The target is a carboxypeptidase-like regulatory domain-containing protein from Bacteroidota, and the sequence used here may be just one domain of it. The binder is a nanobody (VHH), numbered sequentially along its chain rather than by an antibody scheme.

Target sequence: MQTKRLTCFQLGLLTLALSFSSNLKADPGLTSTTQKPETTHAVASTDLKGVVSDETTSEPLAGVAMQYNGKTYYSDLEGKFSLPVGKSKSGNVNVTLISYQAQQLDLKTAPSGEWKITLKPH

Starting binder: EVQLVESGGGLVQAGESLRLSCAASGSSFTPILMGWYRQPPGKQREGVAAIYLGGFIVYAESVKGRFAISKANAKNTVYLQMNSLRPEDTAVYYCKVRWGSTTYWGQGTQVTVSS

Predicted structure:
């Protein structure tokens, strides 16, 4: 069981997994942070997932910029994306890629399942 | 007409490095994507890395931190530096270039990583 994953993958998720078996016997004072209030299950934002493709060829489009809430997210090499939209699914996302017409999409219109977005070439 | 030629593949041992290059034939074009895809034995082609016109770079999770993509605009060439190679990196590697909405593929170069 001792596989360490040093991994490039992020961050606090690893910490989250470890907290299942963690134990405070050693130095409880060092954890005087009330991180719990912020990191509780309220962080369970609903990710909105989908794929972006070329409207004409259906080719999956990698590197499509999706600007939402002041942050930019990108589609992967298979055109897939994931947006941390939260439970309310509110706001707009601007979808852009060079040589393609930009779109602004209202998250309230997103389907309940996988969001299939197409971009039209200029 | 755009033609793509990959080079730099070969047989190496796990932990070693290789550098692939892909030279585009043509005097001047500015593709919106230059990248690398690979097809492992018996599997579908999968994305490895791509660099976009504005310099934005994308990597597959399995290669982040080990592979680095770059390009030399003056040479119409894209490179893939592959460090810390593993047997699962064994595949035919293809250069991909997209100009406008047209995609061009190279003929592929074999990379074999033995343990």
């Amino acid at each position: 069981m001792q596989t360490k994953r040093l991994t490039c993958f992020q961050l606090g998720l690893l910490t989250l997994a470890l907290s299942f078996s963690s134990n405070l016997k050693a130095d409880p004072g060092l954890t005087s942070t009330t991180q719990k209030p912020e990191t509780t299950h309220a962080v369970a934002s609903t990710d909105l997932k989908g794929v972006v493709s070329d409207e004409t060829t259906s080719e999956p489009l990698a590197g499509v910029a999706m600007q939402y809430n002041g942050k930019t997210y990108y589609s992967d090499l298979e055109g897939k994306f994931s947006l941390p939209v939260g439970k309310s699914k509110s706001g707009n996302v601007n979808v852009t890629l060079i040589s393609y017409q930009a779109q602004q999409l209202d998250l309230k219109t997103a389907p309940s399942g996988e969001w299939k977005i197409t971009l039209k070439p200029h | 007409e755009v033609q793509l030629v990959e080079s730099g593949g070969g047989l190496v041992q796990a932990g070693e490095s290789l550098r692939l290059s892909c030279a585009a034939s043509g005097s001047s074009f500015t593709p919106i994507l230059m990248g690398w895809y690979r097809q492992p034995p018996g599997k579908q082609r999968e994305g490895v890395a791509a660099i976009y016109l504005g310099g934005f770079i994308v990597y597959a999770e399995s290669v982040k931190g080990r592979f680095a993509i770059s390009k030399a605009n003056a040479k119409n060439t894209v490179y893939l530096q592959m460090n810390s190679l593993r047997p699962e990196d064994t595949a035919v590697y293809y250069c991909k270039v997209r100009w406008g909405s047209t995609t061009y593929w190279g003929q592929g170069t074999q990379v074999t990583v033995s343990s």

The site is made of loops and short stretches of strand. On the target, Ala62, Gly63, Tyr74, Leu77, Leu97 and Ile98 form a largely nonpolar surface that meets the binder's CDR2. The acidic target residue Glu59 pairs with Lys96 and Arg98 of CDR3, while the binder's framework hydrogen bonds to target Leu77 and Glu78. All structures and binding effects described here are computed, and none has been tested by experiment.

The first design makes the mutation Tyr52→Leu in CDR2 of the starting binder. The tyrosine hydrogen bonds to the backbone of target Ala62 and Gly63, and packs against both and against Leu97. Under Tyr52→Leu, predicted affinity moves sharply upward, and this design becomes the running best. The leucine only grazes Gly63, so its contacts do not explain the gain. The binder shifts on the target, and one possibility is that losing the bulky ring lets it settle more comfortably.

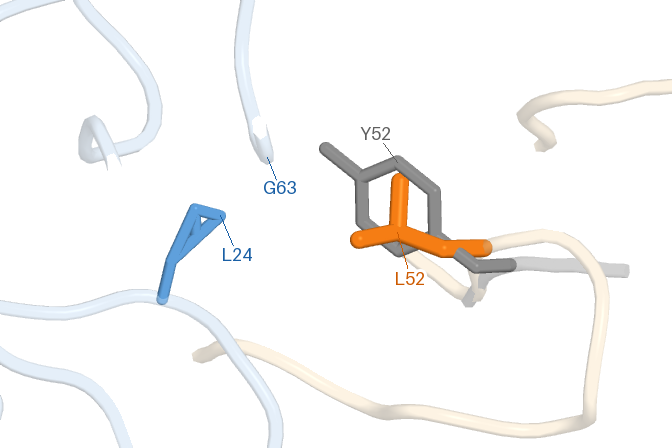
Tyr52→Leu near target Leu24 and Gly63, with the old binder overlaid on the new pose, the old side chain gray, the new one orange and target residues blue. Dashes in these pictures mark polar contacts in a single prediction; only those that persist from model to model count as bonds in the text.

Gly100→Ala adds a methyl group in CDR3, where the glycine brushes target Ser99. Predicted affinity stands about level with that of the running best, so the glycine stays. The alanine lightly touches target Tyr100. Binder Arg98 gains a salt bridge to target Asp54 and a hydrogen bond to Tyr100, and binder Phe56 meets target Gly63, but binder Ser101 loses its packing on Tyr100. These changes may offset one another.

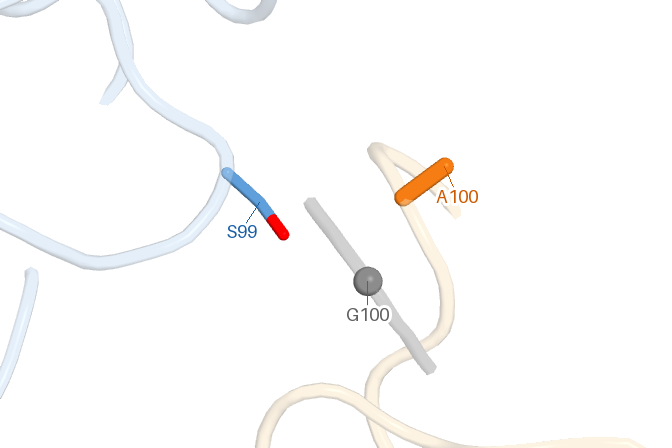
Gly100→Ala beside target Ser99.

Ser101→Thr alters the neighboring CDR3 residue, which rests against target Tyr100 and Pro121. In the model, this variant binds essentially no differently from the running best and is not kept. Threonine retains both contacts and adds target Ser99, while binder Arg98 hydrogen bonds to Tyr100. A second small, neutral hydroxyl side chain seems to do much the same job as the first.

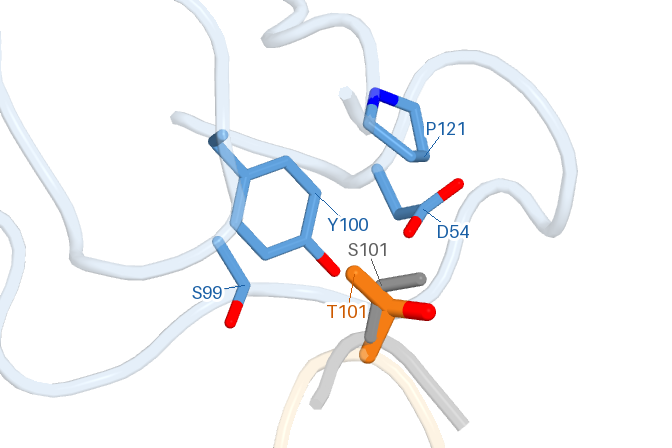
Ser101→Thr with target Asp54, Ser99, Tyr100 and Pro121.

Phe56→Lys puts a positive charge in CDR2. In the running best, the phenylalanine has no consistent contact with the target. Following this mutation, the binder is expected to bind about as tightly as before, and Phe56 is retained. Lysine finds no lasting partner either, which probably explains why so different a side chain matters so little. The bond from binder Arg98 to target Tyr100 appears here too.

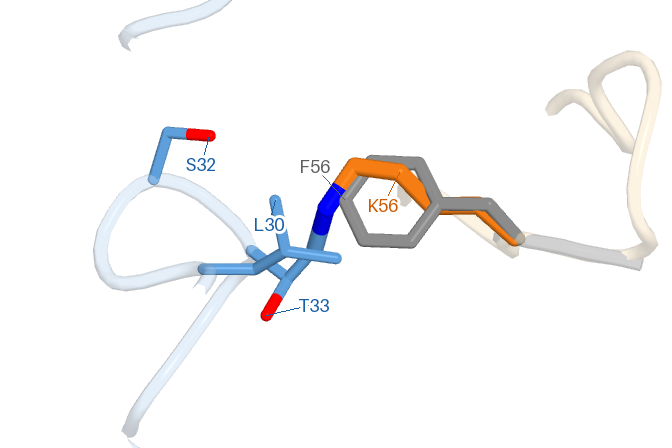
Phe56→Lys near target Leu30, Ser32 and Thr33, with the old binder overlaid on the new pose.

Gly100→Ser returns to the CDR3 glycine that skims target Ser99. The variant probably binds about as strongly, by prediction, and is set aside. Like alanine, serine makes only faint contact with target Tyr100, which gains a hydrogen bond from binder Arg98 and loses the packing of binder Ser101. The position appears to accept small residues without profiting from them.

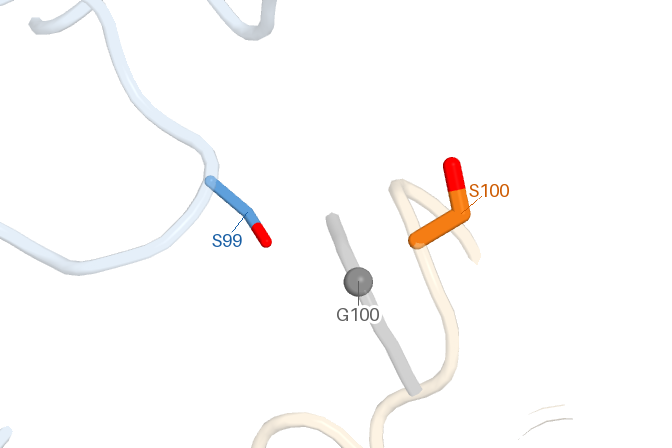
Gly100→Ser beside target Ser99.

Leu53→Ile moves the branch point of a CDR2 side chain that lightly touches target Ile98. Once it is in the sequence, computed affinity is practically unchanged, so the leucine remains. Isoleucine packs more fully against Ile98, but the two isomers have the same size and nonpolar character and seem interchangeable here.

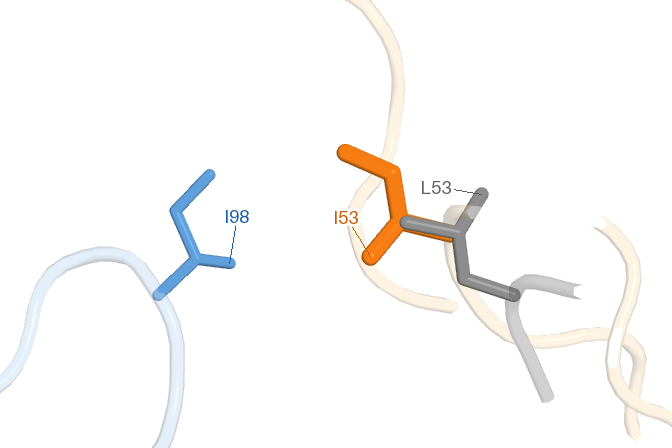
Leu53→Ile beside target Ile98.

Phe56→Tyr adds a hydroxyl to the CDR2 ring that lacks a stable target partner. Predicted affinity hardly moves, and the running best stands. The tyrosine just reaches target Tyr74, probably too lightly to matter. Binder Arg98 again bonds to target Tyr100 without evident benefit.

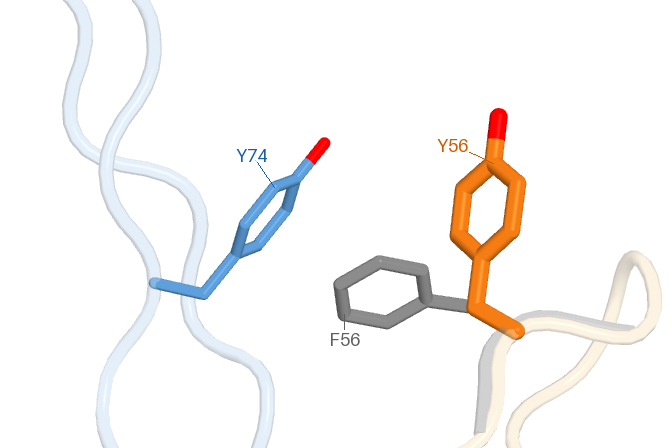
Phe56→Tyr near target Tyr74, with the old binder overlaid on the new pose.

Leu52→Glu places an acid where the CDR2 leucine grazes target Gly63. Modeled affinity after this mutation stands below that of the running best, and the design is dropped. Glutamate actually packs more closely on Gly63, but it gains no salt bridge or hydrogen bond. A carboxylate drawn away from water without a partner is costly, which is a likely reason for the loss.

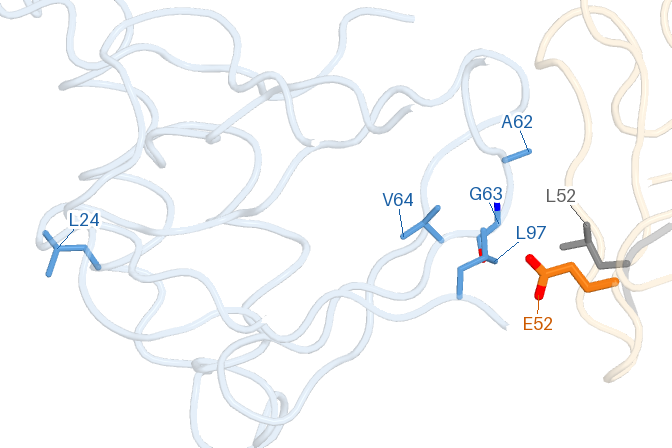
Leu52→Glu with target Leu24, Ala62, Gly63, Val64 and Leu97.

Leu52→Pro replaces the same leucine, with its light touch on target Gly63, by a cyclic residue. This variant is predicted to be a much weaker binder than the running best, so Leu52 stays. Proline touches Gly63 just as lightly, and binder Arg98 bonds to target Tyr100, so the contacts do not account for the fall. Proline restricts the backbone and lacks an amide hydrogen, and it may distort the start of CDR2.

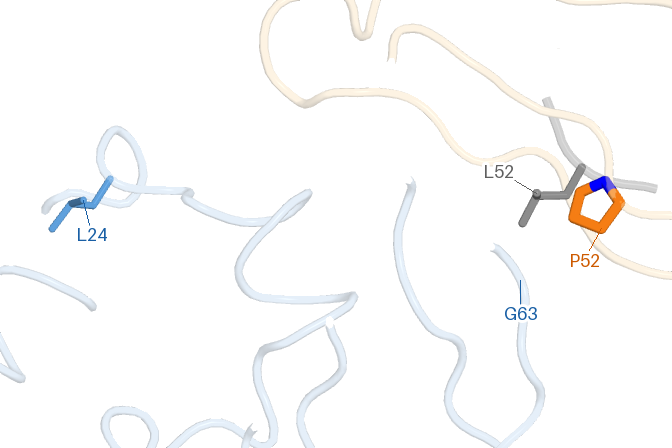
Leu52→Pro near target Leu24 and Gly63.

Ile57→Thr makes a CDR2 residue more polar at a position with no regular target contact. Following the mutation, the binder is predicted to hold the target about as tightly as the running best, which is retained. Threonine also stays clear of the target, suggesting that this side chain contributes little to the interface. The bond between binder Arg98 and target Tyr100 recurs.

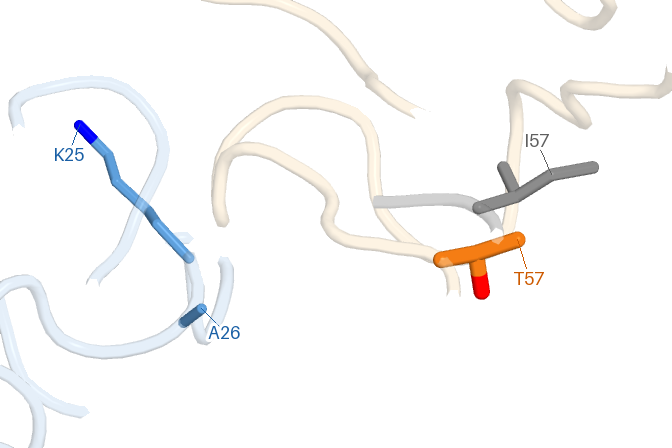
Ile57→Thr near target Lys25 and Ala26.

Val58→Leu lengthens a CDR2 side chain that packs against target Leu77. According to the model, the variant probably binds more strongly, and it becomes the running best, carrying Leu52 and Leu58. The leucine keeps Leu77 and also reaches target Ala62. The extra carbon likely lets it span the two nonpolar residues and shield more of their surface from water.

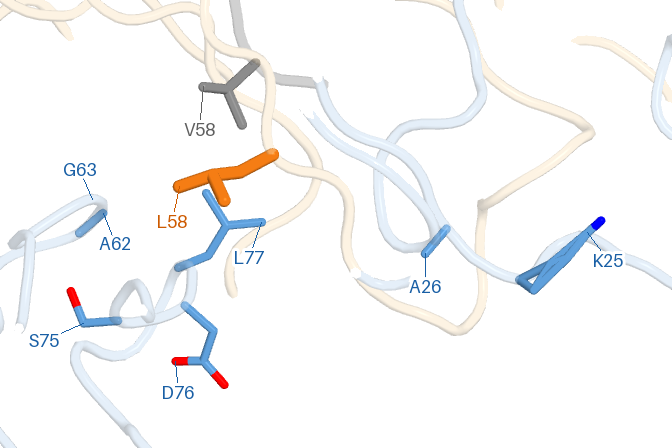
Val58→Leu with target Ala62, Gly63, Ser75, Asp76 and Leu77 among the residues drawn.

Thr103→Ala trims a CDR3 residue that both hydrogen bonds to and packs against target Glu59. With alanine in the sequence, expected affinity is about the same, and the mutation is not carried forward. The hydrogen bond is gone and only a slight touch on Glu59 remains. That bond evidently adds little, perhaps because water or the binder's basic residues can satisfy the glutamate.

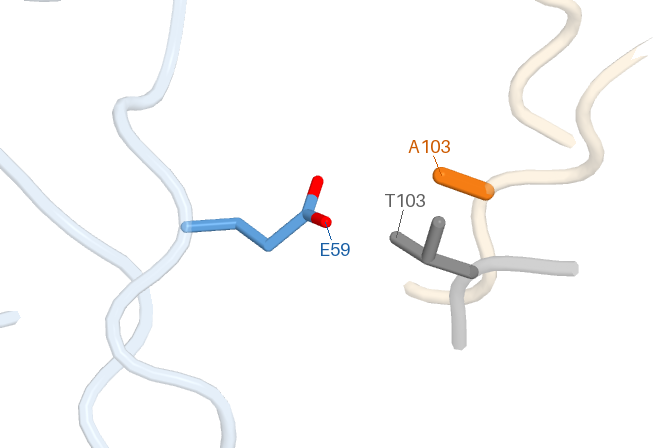
Thr103→Ala beside target Glu59.

Thr103→Tyr puts a large ring in place of the same threonine and its hydrogen bond to target Glu59. Under this mutation, modeled affinity does not move appreciably, so Thr103 stays. Tyrosine packs on target Glu59 and Leu61. Meanwhile, binder Arg98 loses its salt bridge to Glu59 and bonds to the backbone of target Ile98. The added packing may simply balance the lost polar contacts.

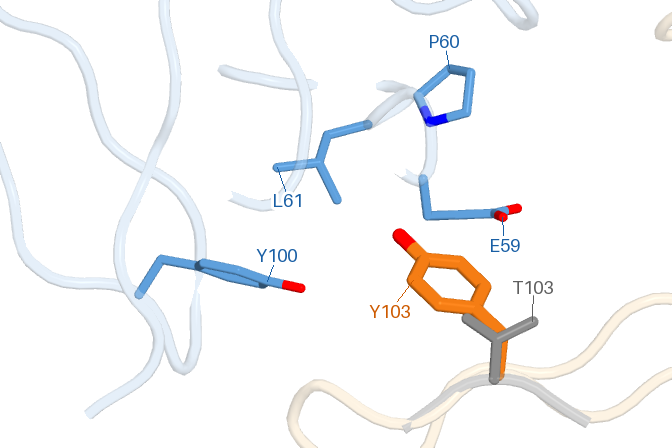
Thr103→Tyr with target Glu59, Pro60, Leu61 and Tyr100.

Ser101→Asp introduces a negative charge where the CDR3 serine lies against target Tyr100 and Pro121. Predicted affinity falls below that of the running best, and the design is discarded. Aspartate keeps Pro121 but loses Tyr100. The charge may be poorly suited to these two rings, and the nearby target Asp54 could repel it.

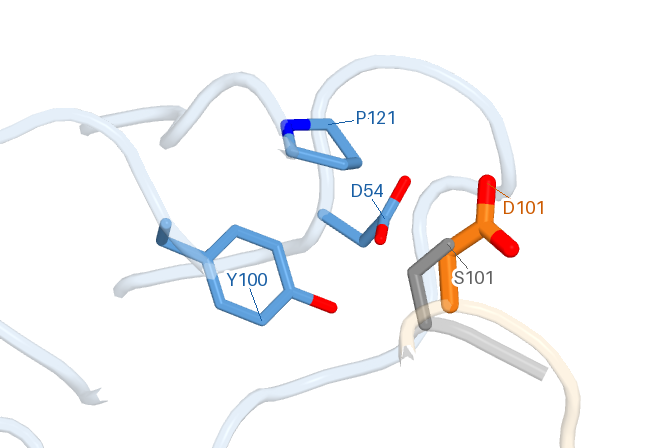
Ser101→Asp with target Asp54, Tyr100 and Pro121, with the old binder overlaid on the new pose.

Ser101→Lys brings the opposite charge to the serine's place against target Tyr100 and Pro121. The variant is computed to be a weaker binder than the running best and is not kept. Lysine likewise holds only Pro121. Binder Arg98 gains a salt bridge to target Asp54 and binder Leu53 packs on target Ile98, but these do not make up the difference. Since both charges lose ground while threonine does not, the position seems to prefer a small, neutral residue.

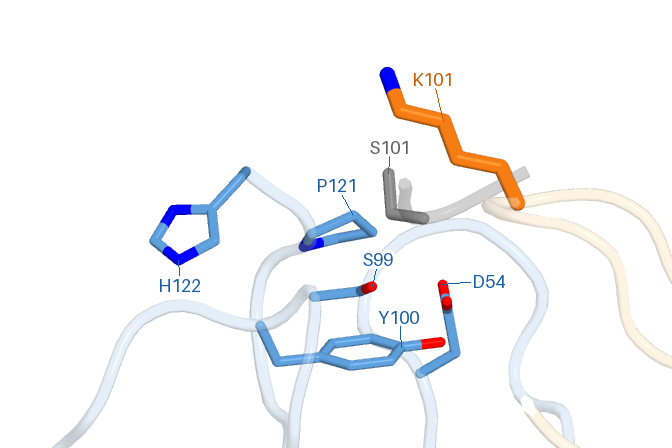
Ser101→Lys with target Asp54, Ser99, Tyr100, Pro121 and His122.

Phe56→Gly removes a CDR2 ring that, with Leu58 in place, now packs against target Tyr74. Following the mutation, the binder is expected to bind about as tightly as the running best, which stays as it is. Glycine makes no persistent contact, so the phenylalanine's packing on Tyr74 appears to be worth little.

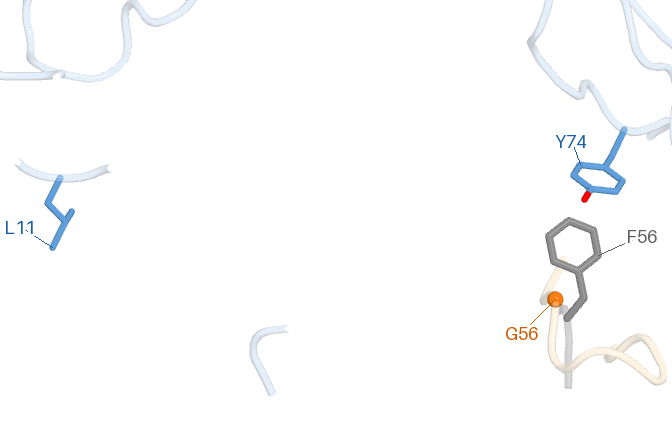
Phe56→Gly near target Leu11 and Tyr74.

Phe56→Leu exchanges that ring on target Tyr74 for a branched aliphatic side chain. The prediction is that this variant probably binds more strongly, and it becomes the running best, with leucines at 52, 56 and 58. Leu56 packs against both target Gly63 and Tyr74, and binder Leu53 closes on target Ile98. Leucine may fit this spot more snugly than a flat ring does, letting the loop sit closer. Glycine offers no such packing, and lysine and tyrosine, tried before Leu58 was present, made little or no contact.

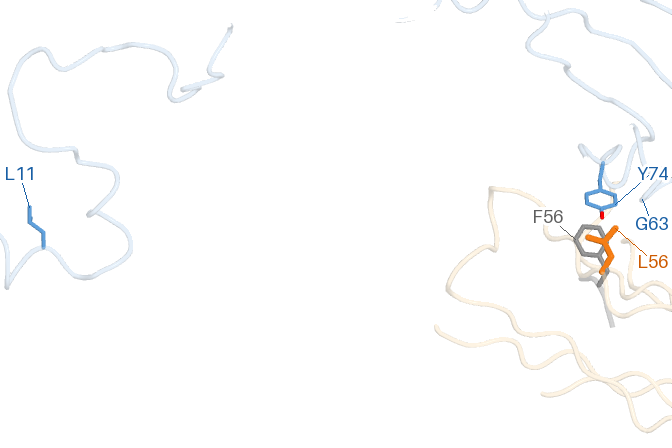
Phe56→Leu with target Leu11, Gly63 and Tyr74.

Ser101→Thr is now made on this three-leucine binder, where the serine still rests on target Tyr100 and Pro121. Once threonine is in the sequence, predicted affinity is again about unchanged, and Ser101 is retained. Threonine adds target Ser99 as before. Binder Tyr37 gains packing on target Leu77, while binder Leu53 loses its packing on target Ile98, apparently an even trade.

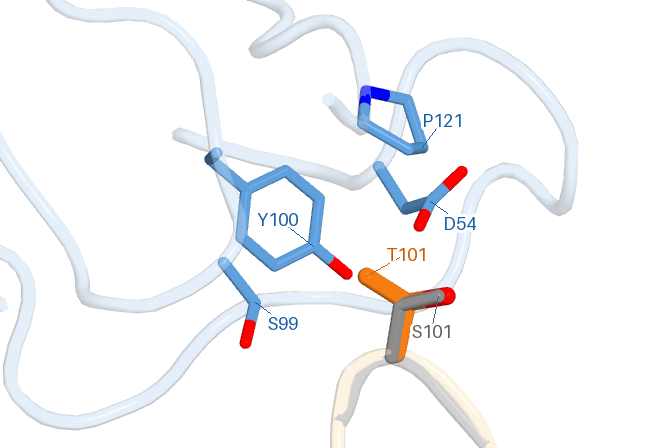
Ser101→Thr with target Asp54, Ser99, Tyr100 and Pro121, with the old binder overlaid on the new pose.

The best design overall carries Tyr52→Leu, Val58→Leu and Phe56→Leu, all in CDR2. It is predicted to bind far better than the starting nanobody, and its interface is modeled with confidence.

Final binder: EVQLVESGGGLVQAGESLRLSCAASGSSFTPILMGWYRQPPGKQREGVAAILLGGLILYAESVKGRFAISKANAKNTVYLQMNSLRPEDTAVYYCKVRWGSTTYWGQGTQVTVSS

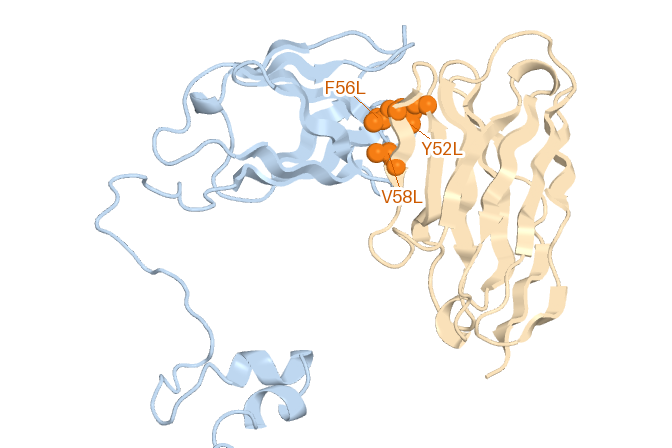
The whole final complex, with the target pale blue, the binder pale orange and the side chains that differ from the start shown as orange spheres.

For this target, the predictions favor medium-sized aliphatic side chains in CDR2. Binder Leu52 sits on target Gly63, Leu56 on Gly63 and Tyr74, and Leu58 across Ala62 and Leu77. Position 52 is the most sensitive of those tried, with leucine well ahead of tyrosine. Binder position 53 takes leucine or isoleucine against target Ile98, which Ile32 of CDR1 also touches.

In CDR3, the predictions favor serine or threonine at binder position 101, against target Tyr100 and Pro121. Binder positions 57, 100 and 103 tolerate the substitutions tried. The salt bridge from binder Lys96 to target Glu59 is present in both the starting and final models, as are the framework hydrogen bonds from Tyr37 to the backbone of target Leu77 and from the Gly47 backbone to target Glu78. These are sensible to preserve, although no mutation tests them.

The changes to avoid, by these predictions, are proline or glutamate at binder position 52 and a charge of either sign at 101. Extra polar contacts from binder Arg98 bring no clear benefit, and the modeled gains all come from fitting leucines to the nonpolar surface around target Gly63.